Designing a minibinder against archaeal NusA

The target is the probable transcription termination protein NusA from a Candidatus Bathyarchaeota archaeon. Its site combines an exposed strand edge with a neighbouring helix and nearby loops.

Target sequence: MNMSSKSDVKVSWSNQELSYIGFFENATGARVVDCLITNNDKTVFFLLKPEDFERIKNSCKILLQHFSKRIGKEVHVMGFNEDLETFLRQALYPARVLNVQVENGAKGGRVVYVTVSEMDKGKAIGRNGFRIQGIREFAKRHFGVSDVKIR

Starting binder, 63 residues: MKQIIIDLGEKAEELDLDVLYAFLRFAVSIQEKIGDIESVEIVYKKGRAYVIINLSEEELEKQ

In silico complex, binder last:
């Protein structure tokens, strides 16, 4: 019997993601609760416990740049939060979130629409859409939503 | 592929964050010390939660 089909998998970690989590925790002391490599293996996202995210975002810019150079990938950190809207506002900073609405999708499930100012859409989406990819995946994993869309 | 399957029992819809973190740290430690892990999956099926550890076949052949 196949114990895992893709529809049943809530979270997965590759060997490379596990290694990067270890390296990141050793370098920063931050507690990582999820990790995702995206953008054709060029970008890694770390989801941190809230207290560690607050420390890292305010005081560790140089360390993150050094870590990024060591692994040869762009590094982005996000803070976990139990509240979906708070998570999204925090993850999309400095793009200004004007509104967050949760709607039922045509095929069921919850779709989250995030309205940002027009001048901030580039910041919110990121180059080639990879920033929103990481945010969307963590939202799906940890809040059970079907999609996150910037409008 | 060889698998270790850990049955976590009946769960509502998602693991508690502290439990998820504990398994993540366990997996990271194993990968740092042994390097046998190909991937780890958290699976919810029929009201039960499982941790599935997929192992590298090359590392198993050395044992």
């Amino acid at each position: 019997m196949n114990m895992s089909s893709k529809s049943d998998v809530k979270v997965s970690w590759s060997n490379q993601e596990l290694s990067y989590i270890g390296f990141f925790e050793n370098a920063t002391g931050a507690r990582v609760v999820d990790c995702l490599i995206t953008n054709n293996d060029k970008t890694v996202f770390f989801l941190l416990k809230p207290e560690d995210f607050e420390r890292i975002k305010n005081s560790c810019k140089i360390l993150l740049q050094h870590f990024s150079k060591r692994i040869g990938k762009e590094v982005h950190v996000m803070g976990f939060n139990e509240d979906l809207e708070t998570f999204l506002r925090q993850a999309l900073y400095p793009a200004r979130v004007l509104n967050v609405q949760v709607e039922n999708g045509a095929k069921g499930g919850r779709v989250v629409y995030v309205t940002v100012s027009e001048m901030d859409k580039g910041k919110a989406i990121g180059r080639n859409g990879f920033r929103i990819q990481g945010i969307r995946e963590f939202a799906k994993r940890h809040f059970g939503v079907s999609d996150v869309k910037i409008r | 592929m060889k698998q270790i399957i850990i049955d976590l029992g009946e769960k509502a819809e998602e693991l508690d964050l502290d439990v998820l973190y504990a398994f993540l740290r366990f997996a990271v430690s194993i990968q740092e010390k042994i390097g046998d892990i190909e991937s780890v999956e958290i699976v919810y099926k029929k009201g039960r939660a499982y941790v599935i550890i997929n192992l590298s076949e090359e590392e198993l052949e050395k044992q």

Every structure and binding effect described here is computed rather than measured. Initially, the binder's second strand pairs with the target's backbone between Asp8 and Asn15, while its first helix lies across target Trp13, Leu18, Ile21 and Val33. Substitutions are always in the binder, and each variant is made from, and compared with, the best design so far.

1. Problem: Which way does binding move with Arg25 to Gln, Ile42 to Leu and Tyr44 to Phe? Solution: No directional change is predicted. Gln25 replaces a salt bridge to target Glu25 with a hydrogen bond. On the strand, Leu42 leans on target Lys10 instead of Val11 and Trp13, while Phe44 keeps tyrosine's contacts. The backbone pairing survives, which may explain the tolerance. The starting design stays.

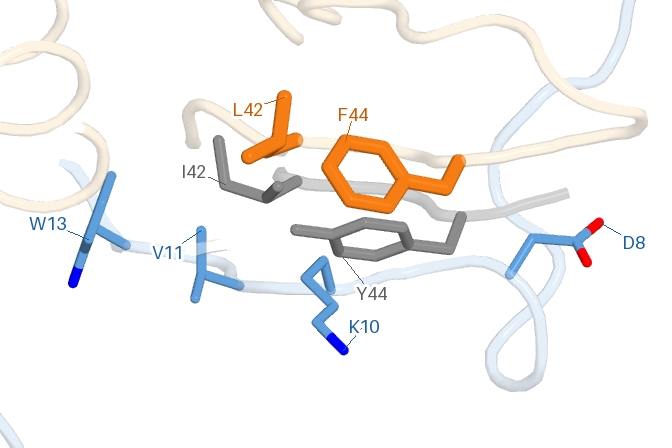
Ile42 to Leu and Tyr44 to Phe, old side chains gray and new orange, with target Asp8, Lys10, Val11 and Trp13 in blue. In every panel, a dashed line is a polar contact in that particular model; only those that persist from model to model count as bonds in the text.

2. Problem: Is a variant with Gln31 to Asn, Glu38 to Ile and Lys45 to Arg likely to gain or lose affinity? Solution: It is predicted to gain. Gln31, on the helix, only rested against target Leu18; the shorter Asn31 also hydrogen-bonds to target Ser19 and the Asn15 backbone. On the strand, Ile38 keeps its backbone bond and Arg45 contacts target Asp8 more fully. The new polar contacts plausibly help, though no substitution is isolated. All three carry forward.

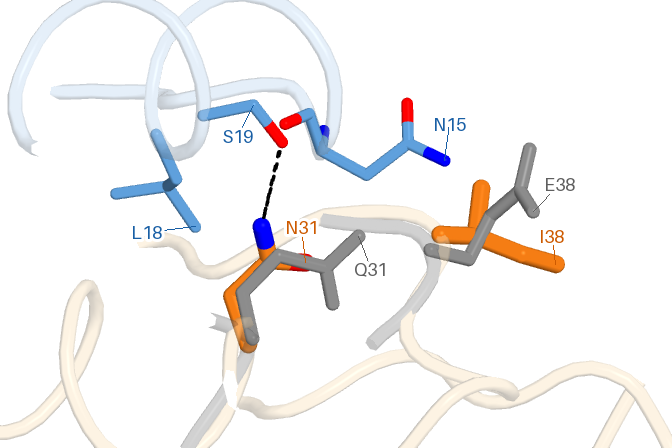
Gln31 to Asn and Glu38 to Ile, with target Asn15, Leu18 and Ser19.

3. Problem: Do Leu24 to Ile and Val40 to Leu improve or worsen binding? Solution: Neither; the prediction looks neutral. Helix residue 24 gives up target Val32 but retains Trp13, Ile21 and Val33, while strand residue 40 adds side-chain contact with target Trp13. These similar hydrophobic residues seem to cover the patch equally well. Neither is kept.

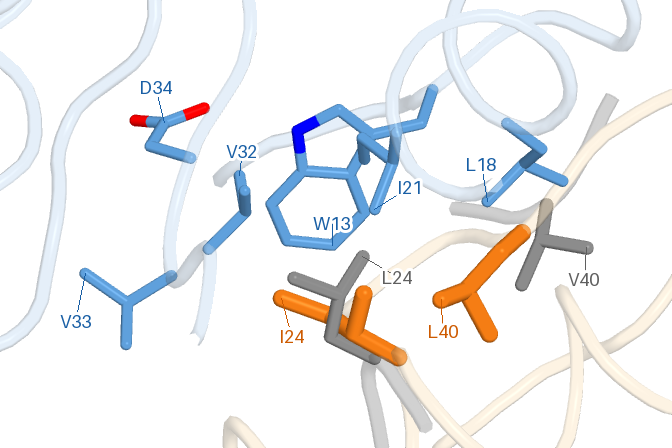
Leu24 to Ile and Val40 to Leu, with target Trp13, Leu18, Ile21 and Val33.

4. Problem: Should I prioritize Phe23 to His, Ser39 to Ala and Val40 to Ala? Solution: No; predicted binding falls sharply. The complex cannot be modelled reliably. Phe23 and Ser39 only grazed the target, whereas Val40 touched its Leu18, so shrinking Val40 may remove support where strand meets helix.

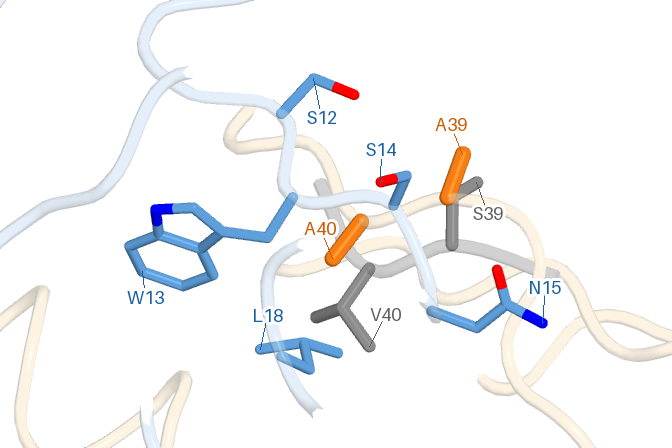
Val40 to Ala and Ser39 to Ala, laid onto the earlier pose, with target Trp13, Asn15 and Leu18.

5. Problem: In which direction do Asp18 to Glu and Leu20 to Arg shift binding? Solution: Upward; predicted binding improves. Within the helix, Glu18 preserves the salt bridge to target Lys49, and Arg20 trades contact with target Trp13 for a hydrogen bond to His142. Binder Glu14 also gains a salt bridge to target Lys10. Longer charged side chains may suit this polar rim. Both carry forward, sharing the credit.

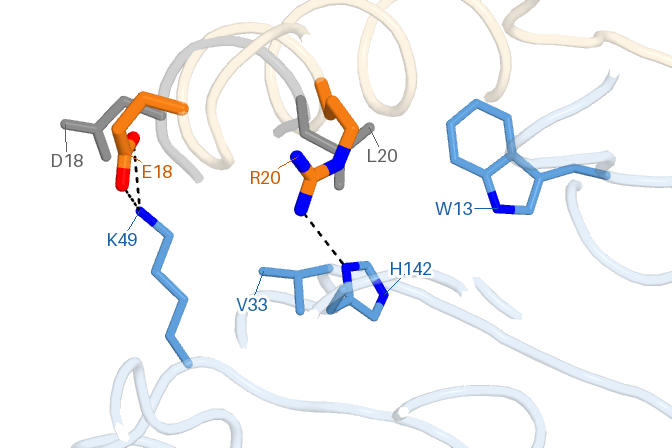
Leu20 to Arg and Asp18 to Glu, with target Trp13, Lys49 and His142.

6. Problem: Would Ile30 to Ala, Ile42 to Met and Leu60 to Gly gain or lose affinity? Solution: A loss is expected. Met42 gives up side-chain contact with target Val11 and Trp13 and a backbone bond to Lys10, and binder Glu14 loses its salt bridge. Positions 30 and 60 have no lasting target contact, but trimming them could loosen the binder's helices.

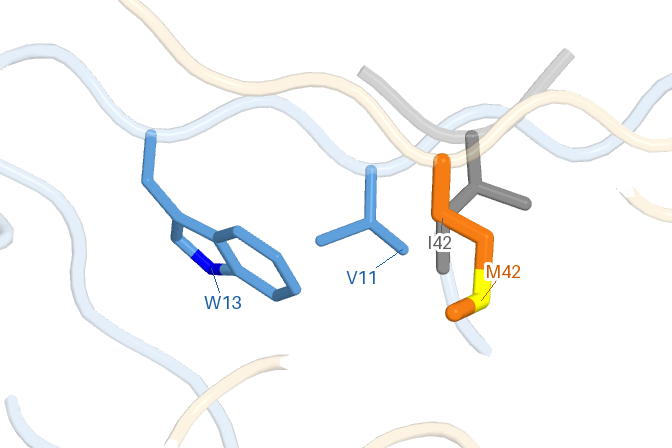
Ile42 to Met, with target Val11 and Trp13.

7. Problem: Is binding better or worse with Ile37 to Leu, Ile42 to Met and Glu61 to Ile? Solution: Worse, by prediction. Loop residue 37 keeps its bond to target Asn15, and position 61 stays off the interface. Met42's side chain reaches target Trp13 but misses Val11, and binder Glu14 again leaves target Lys10. Flexible methionine may fit this strand less snugly.

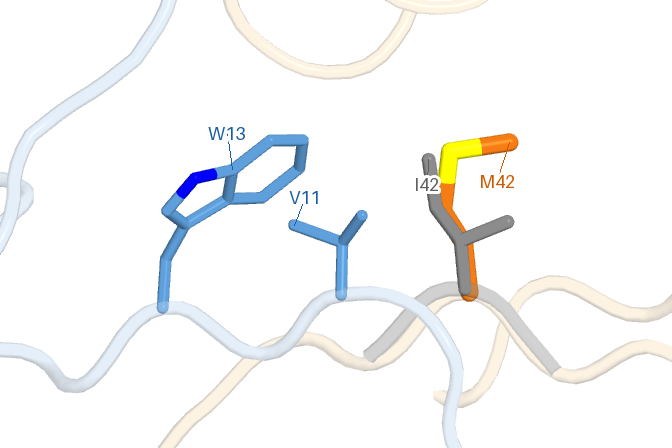
Ile42 to Met, with target Val11 and Trp13.

8. Problem: Is a variant with Asn31 to Glu, Ile37 to Leu and Ile42 to Trp worth prioritizing? Solution: No; computed binding drops steeply. Glu31 loses the bond to target Asn15's backbone. Leu37 keeps its own, but Trp42, perhaps too bulky, no longer nestles against target Val11 and Trp13. Links to target Lys10 and His142 from binder Glu14 and Arg20 also disappear.

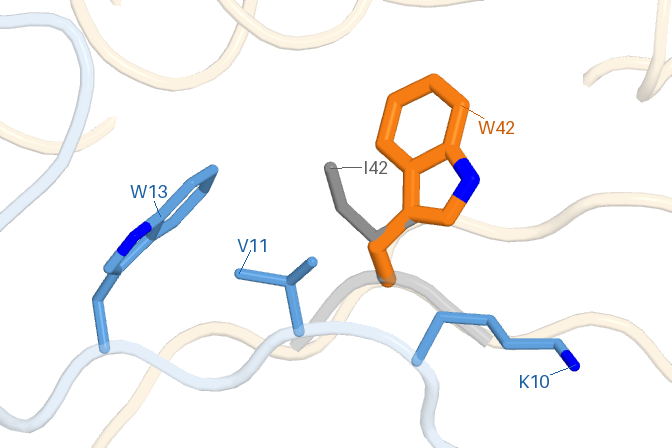
Ile42 to Trp, with target Lys10, Val11 and Trp13.

9. Problem: Which way does binding go with Leu24 to Phe, Ala27 to Arg and Val28 to Gly? Solution: Far downward in the prediction. No dependable binding arrangement emerges. These helix positions covered target Trp13, Leu18, Ile21 and Val33. Added bulk, a charge on a hydrophobic patch and helix-weakening glycine could each be responsible.

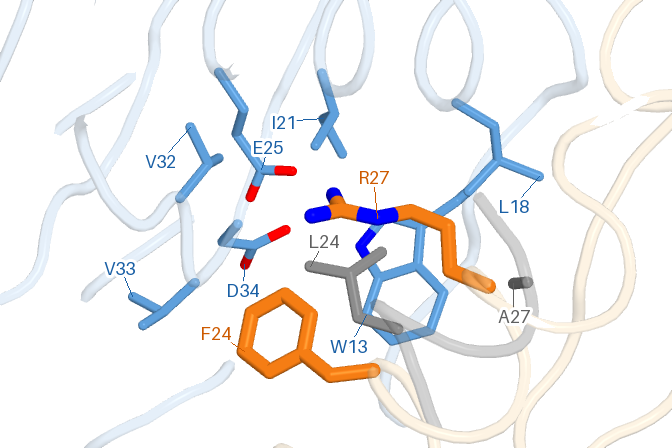
Leu24 to Phe and Ala27 to Arg, laid onto the earlier pose, with target Trp13, Leu18, Ile21 and Val33.

10. Problem: Assess the affinity of a variant with Glu14 to Lys, Asn31 to Asp and Glu32 to Thr. Solution: A large loss is predicted. Loop residue 14 loses its salt bridge, and its new charge probably repels target Lys10. Asp31 bonds to target Asn15 but abandons Leu18 and Ser19. Position 32 gives up only a faint touch on target Gly22.

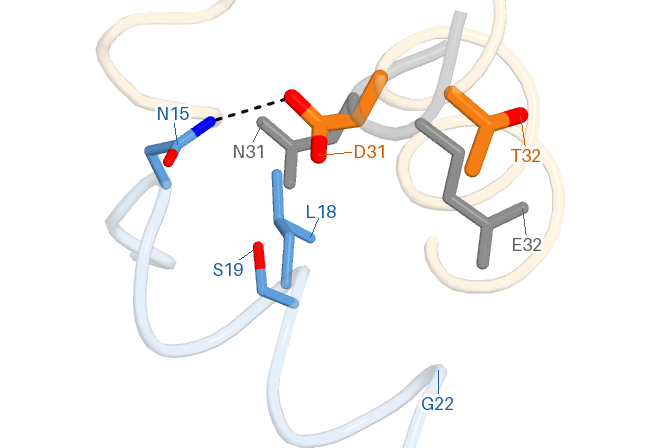
Asn31 to Asp and Glu32 to Thr, with target Asn15, Leu18, Ser19 and Gly22.

11. Problem: Do Leu24 to Ile, Arg45 to Lys and Tyr50 to His help or hurt binding? Solution: They hurt predicted binding greatly. Ile24 keeps leucine's contacts and was tolerated in variant 3, so suspicion falls on the smaller strand residues. Both Lys45 and His50 lose target Met3, and Lys45 only brushes Asp8. Binder Glu14's salt bridge goes too.

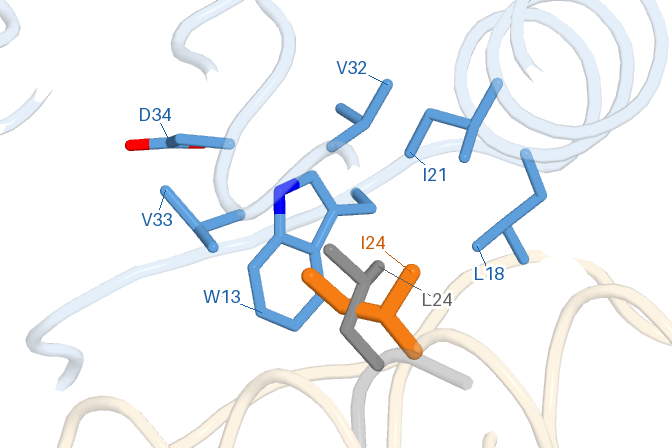
Leu24 to Ile, with target Trp13, Ile21 and Val33.

12. Problem: Should Arg25 to Gln with Ile42 to Met get priority? Solution: No; modelled binding falls a long way. Gln25 hydrogen-bonds to target Glu25, where arginine no longer had a steady contact, but Met42 loses side-chain contact with target Val11. Since variant 1 tolerated Gln25, methionine is the likelier cause.

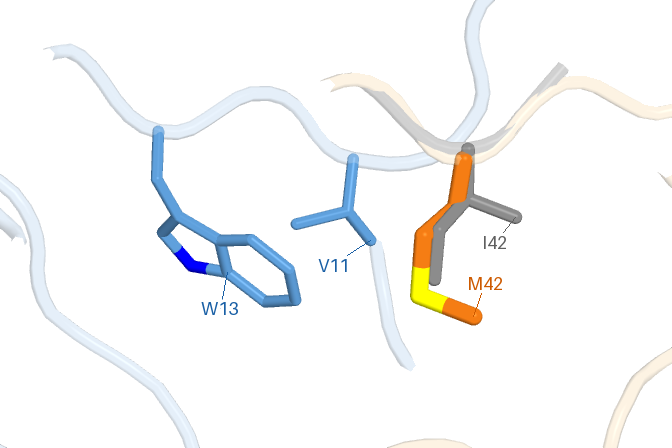
Ile42 to Met, with target Val11 and Trp13.

13. Problem: What direction does binding take with Phe23 to Ala and Tyr44 to Phe? Solution: Downward, as computed. Position 23 has no stable target contact, and Phe44 retains target Asp8 and Lys10, although binder Glu14's salt bridge disappears. The substituted residues' own contacts do not explain the decline.

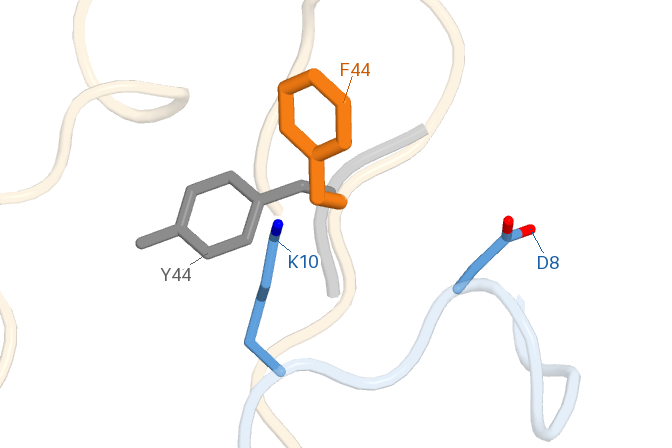
Tyr44 to Phe, with target Asp8 and Lys10.

14. Problem: Will Ile42 to Met with Tyr44 to Phe gain or lose affinity? Solution: A substantial loss is expected. Both keep their backbone bonds, but Met42's side chain misses target Val11 and binder Glu14 releases target Lys10. Leu42 also missed Val11 in variant 1, without penalty, so that contact alone is an incomplete explanation.

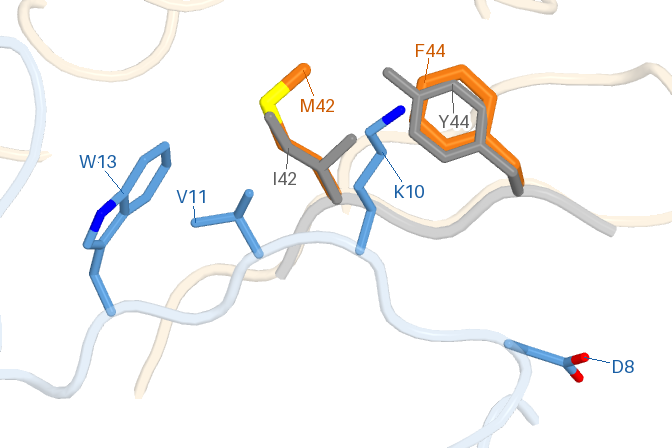
Ile42 to Met and Tyr44 to Phe, with target Asp8, Lys10, Val11 and Trp13.

15. Problem: Do Glu14 to Met, Ile37 to Val and Ile38 to Met improve binding or worsen it? Solution: They are predicted to worsen it. Uncharged Met14 cannot form the salt bridge to target Lys10. Val37 and Met38 keep their bonds to target Asn15, and Val37 reaches Leu18, but binder Asn31 loses close contact with both. The losses apparently outweigh the gain.

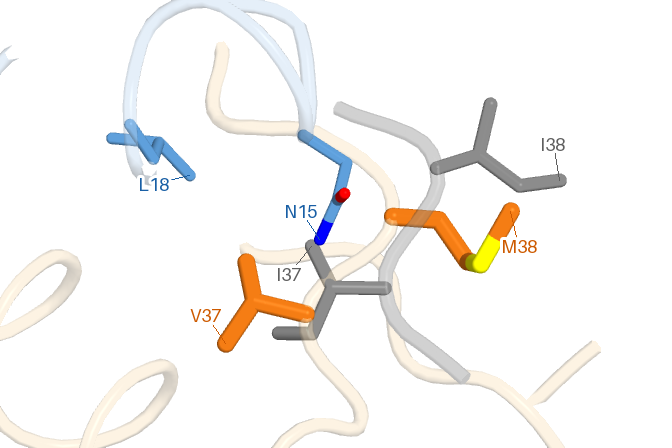
Ile37 to Val and Ile38 to Met, with target Asn15 and Leu18.

16. Problem: Should I prioritize Glu14 to Asp and Glu41 to Arg? Solution: No; predicted binding falls. Asp14 keeps the salt bridge, and Arg41, on the strand, still touches target Val9 and Ser12. Binder Ile5 loses target Met3 and binder Asn31 shifts against target Asn15, but the contacts offer no clear cause.

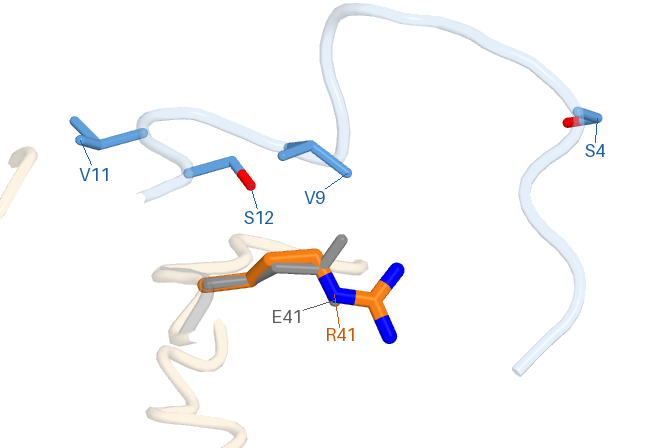
Glu41 to Arg, with target Ser4, Val9, Val11 and Ser12.

17. Problem: Which way do Leu17 to Ala and Ile42 to His move binding? Solution: Strongly downward in the model. Ala17, on the helix, no longer reaches target Val33 and Phe80, while polar His42 keeps target Val11 but loses Trp13. Two hydrophobic patches probably end up poorly covered.

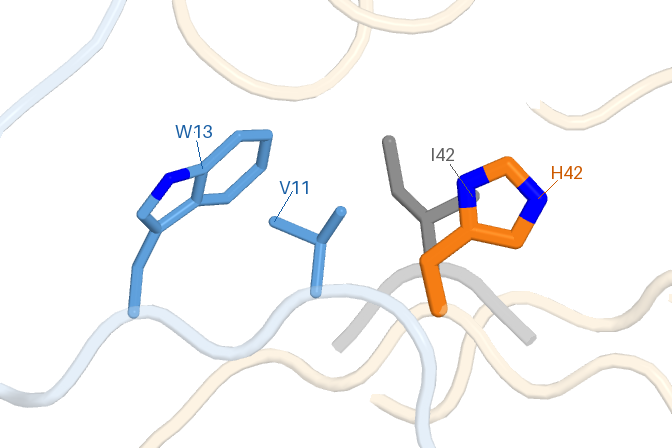
Ile42 to His, with target Val11 and Trp13.

18. Problem: Is affinity likely to rise or fall with Glu41 to Arg and Ile52 to Pro? Solution: A severe fall is predicted. The binder's placement becomes uncertain. Ile52 lay against target Met3, and proline, lacking a backbone NH, may disrupt the binder's third strand. Arg41 allowed a defined complex in variant 16, making proline the stronger suspect.

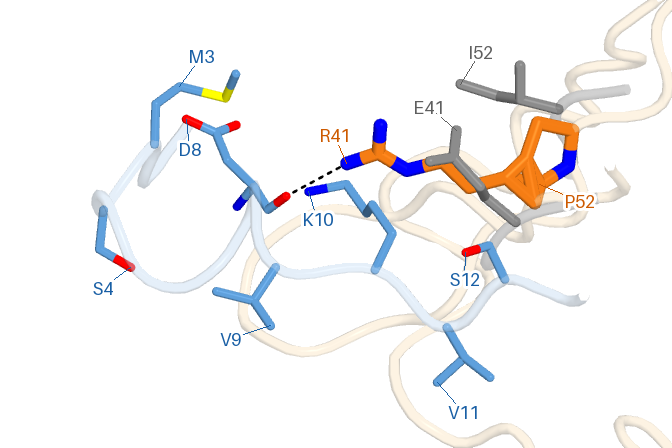
Glu41 to Arg and Ile52 to Pro, laid onto the earlier pose, with target Met3, Val9 and Ser12.

19. Problem: Do Ala27 to Glu and Glu41 to Asp strengthen or weaken binding? Solution: They greatly weaken predicted binding. No trustworthy complex is obtained. Glu27 would put a charge beside hydrophobic target Leu18, while the shorter Asp41, a poor strand former, may lose target Val9 and Ser12.

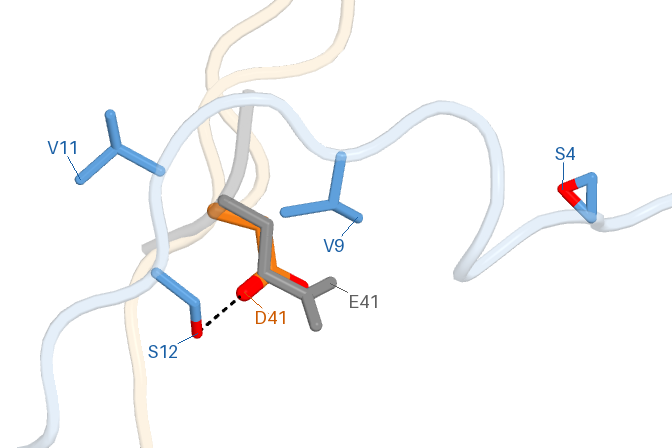
Glu41 to Asp, laid onto the earlier pose, with target Val9 and Ser12.

The best design overall is variant 5, carrying Asp18 to Glu, Leu20 to Arg, Gln31 to Asn, Glu38 to Ile and Lys45 to Arg. Its interface is confidently modelled, and its predicted binding is far better than the start's.

Final sequence: MKQIIIDLGEKAEELDLEVRYAFLRFAVSINEKIGDIISVEIVYRKGRAYVIINLSEEELEKQ

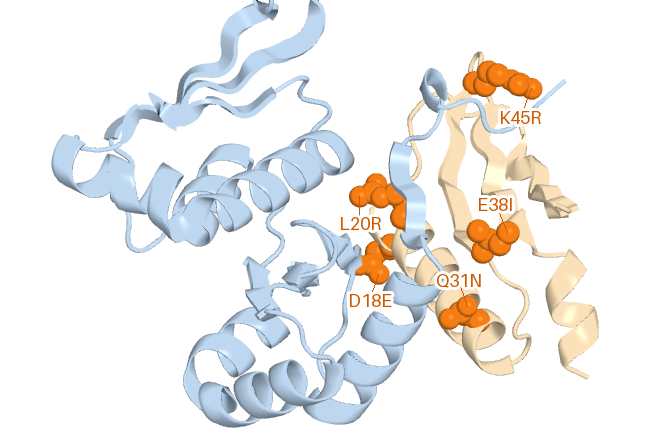
The final complex, target pale blue and binder pale orange, with side chains that differ from the start as orange spheres.

The predictions favor a binder strand that pairs with the target's edge through positions 38, 40, 42 and 44, with Val or Leu at 40 and Ile, or possibly Leu, at 42. On the helix, they favor hydrophobic Leu17, Leu or Ile at 24, small Ala27 and Val28, with aromatic Tyr21 lying across target residues 31 to 33. Around this core, the favored binder residues are Glu14 and Glu18 facing target lysines, Arg20 reaching target His142, Asn31 bonding to target Asn15 and Ser19, and Arg45, Tyr50 and Ile52 covering target Met3.

Because substitutions came in groups, individual warnings are inferences. The predictions argue against Met, Trp or His at 42, charges at 27, acids at 31, replacing Glu14 or Glu41, shrinking hydrophobic side chains, and putting glycine in helices or proline in strands.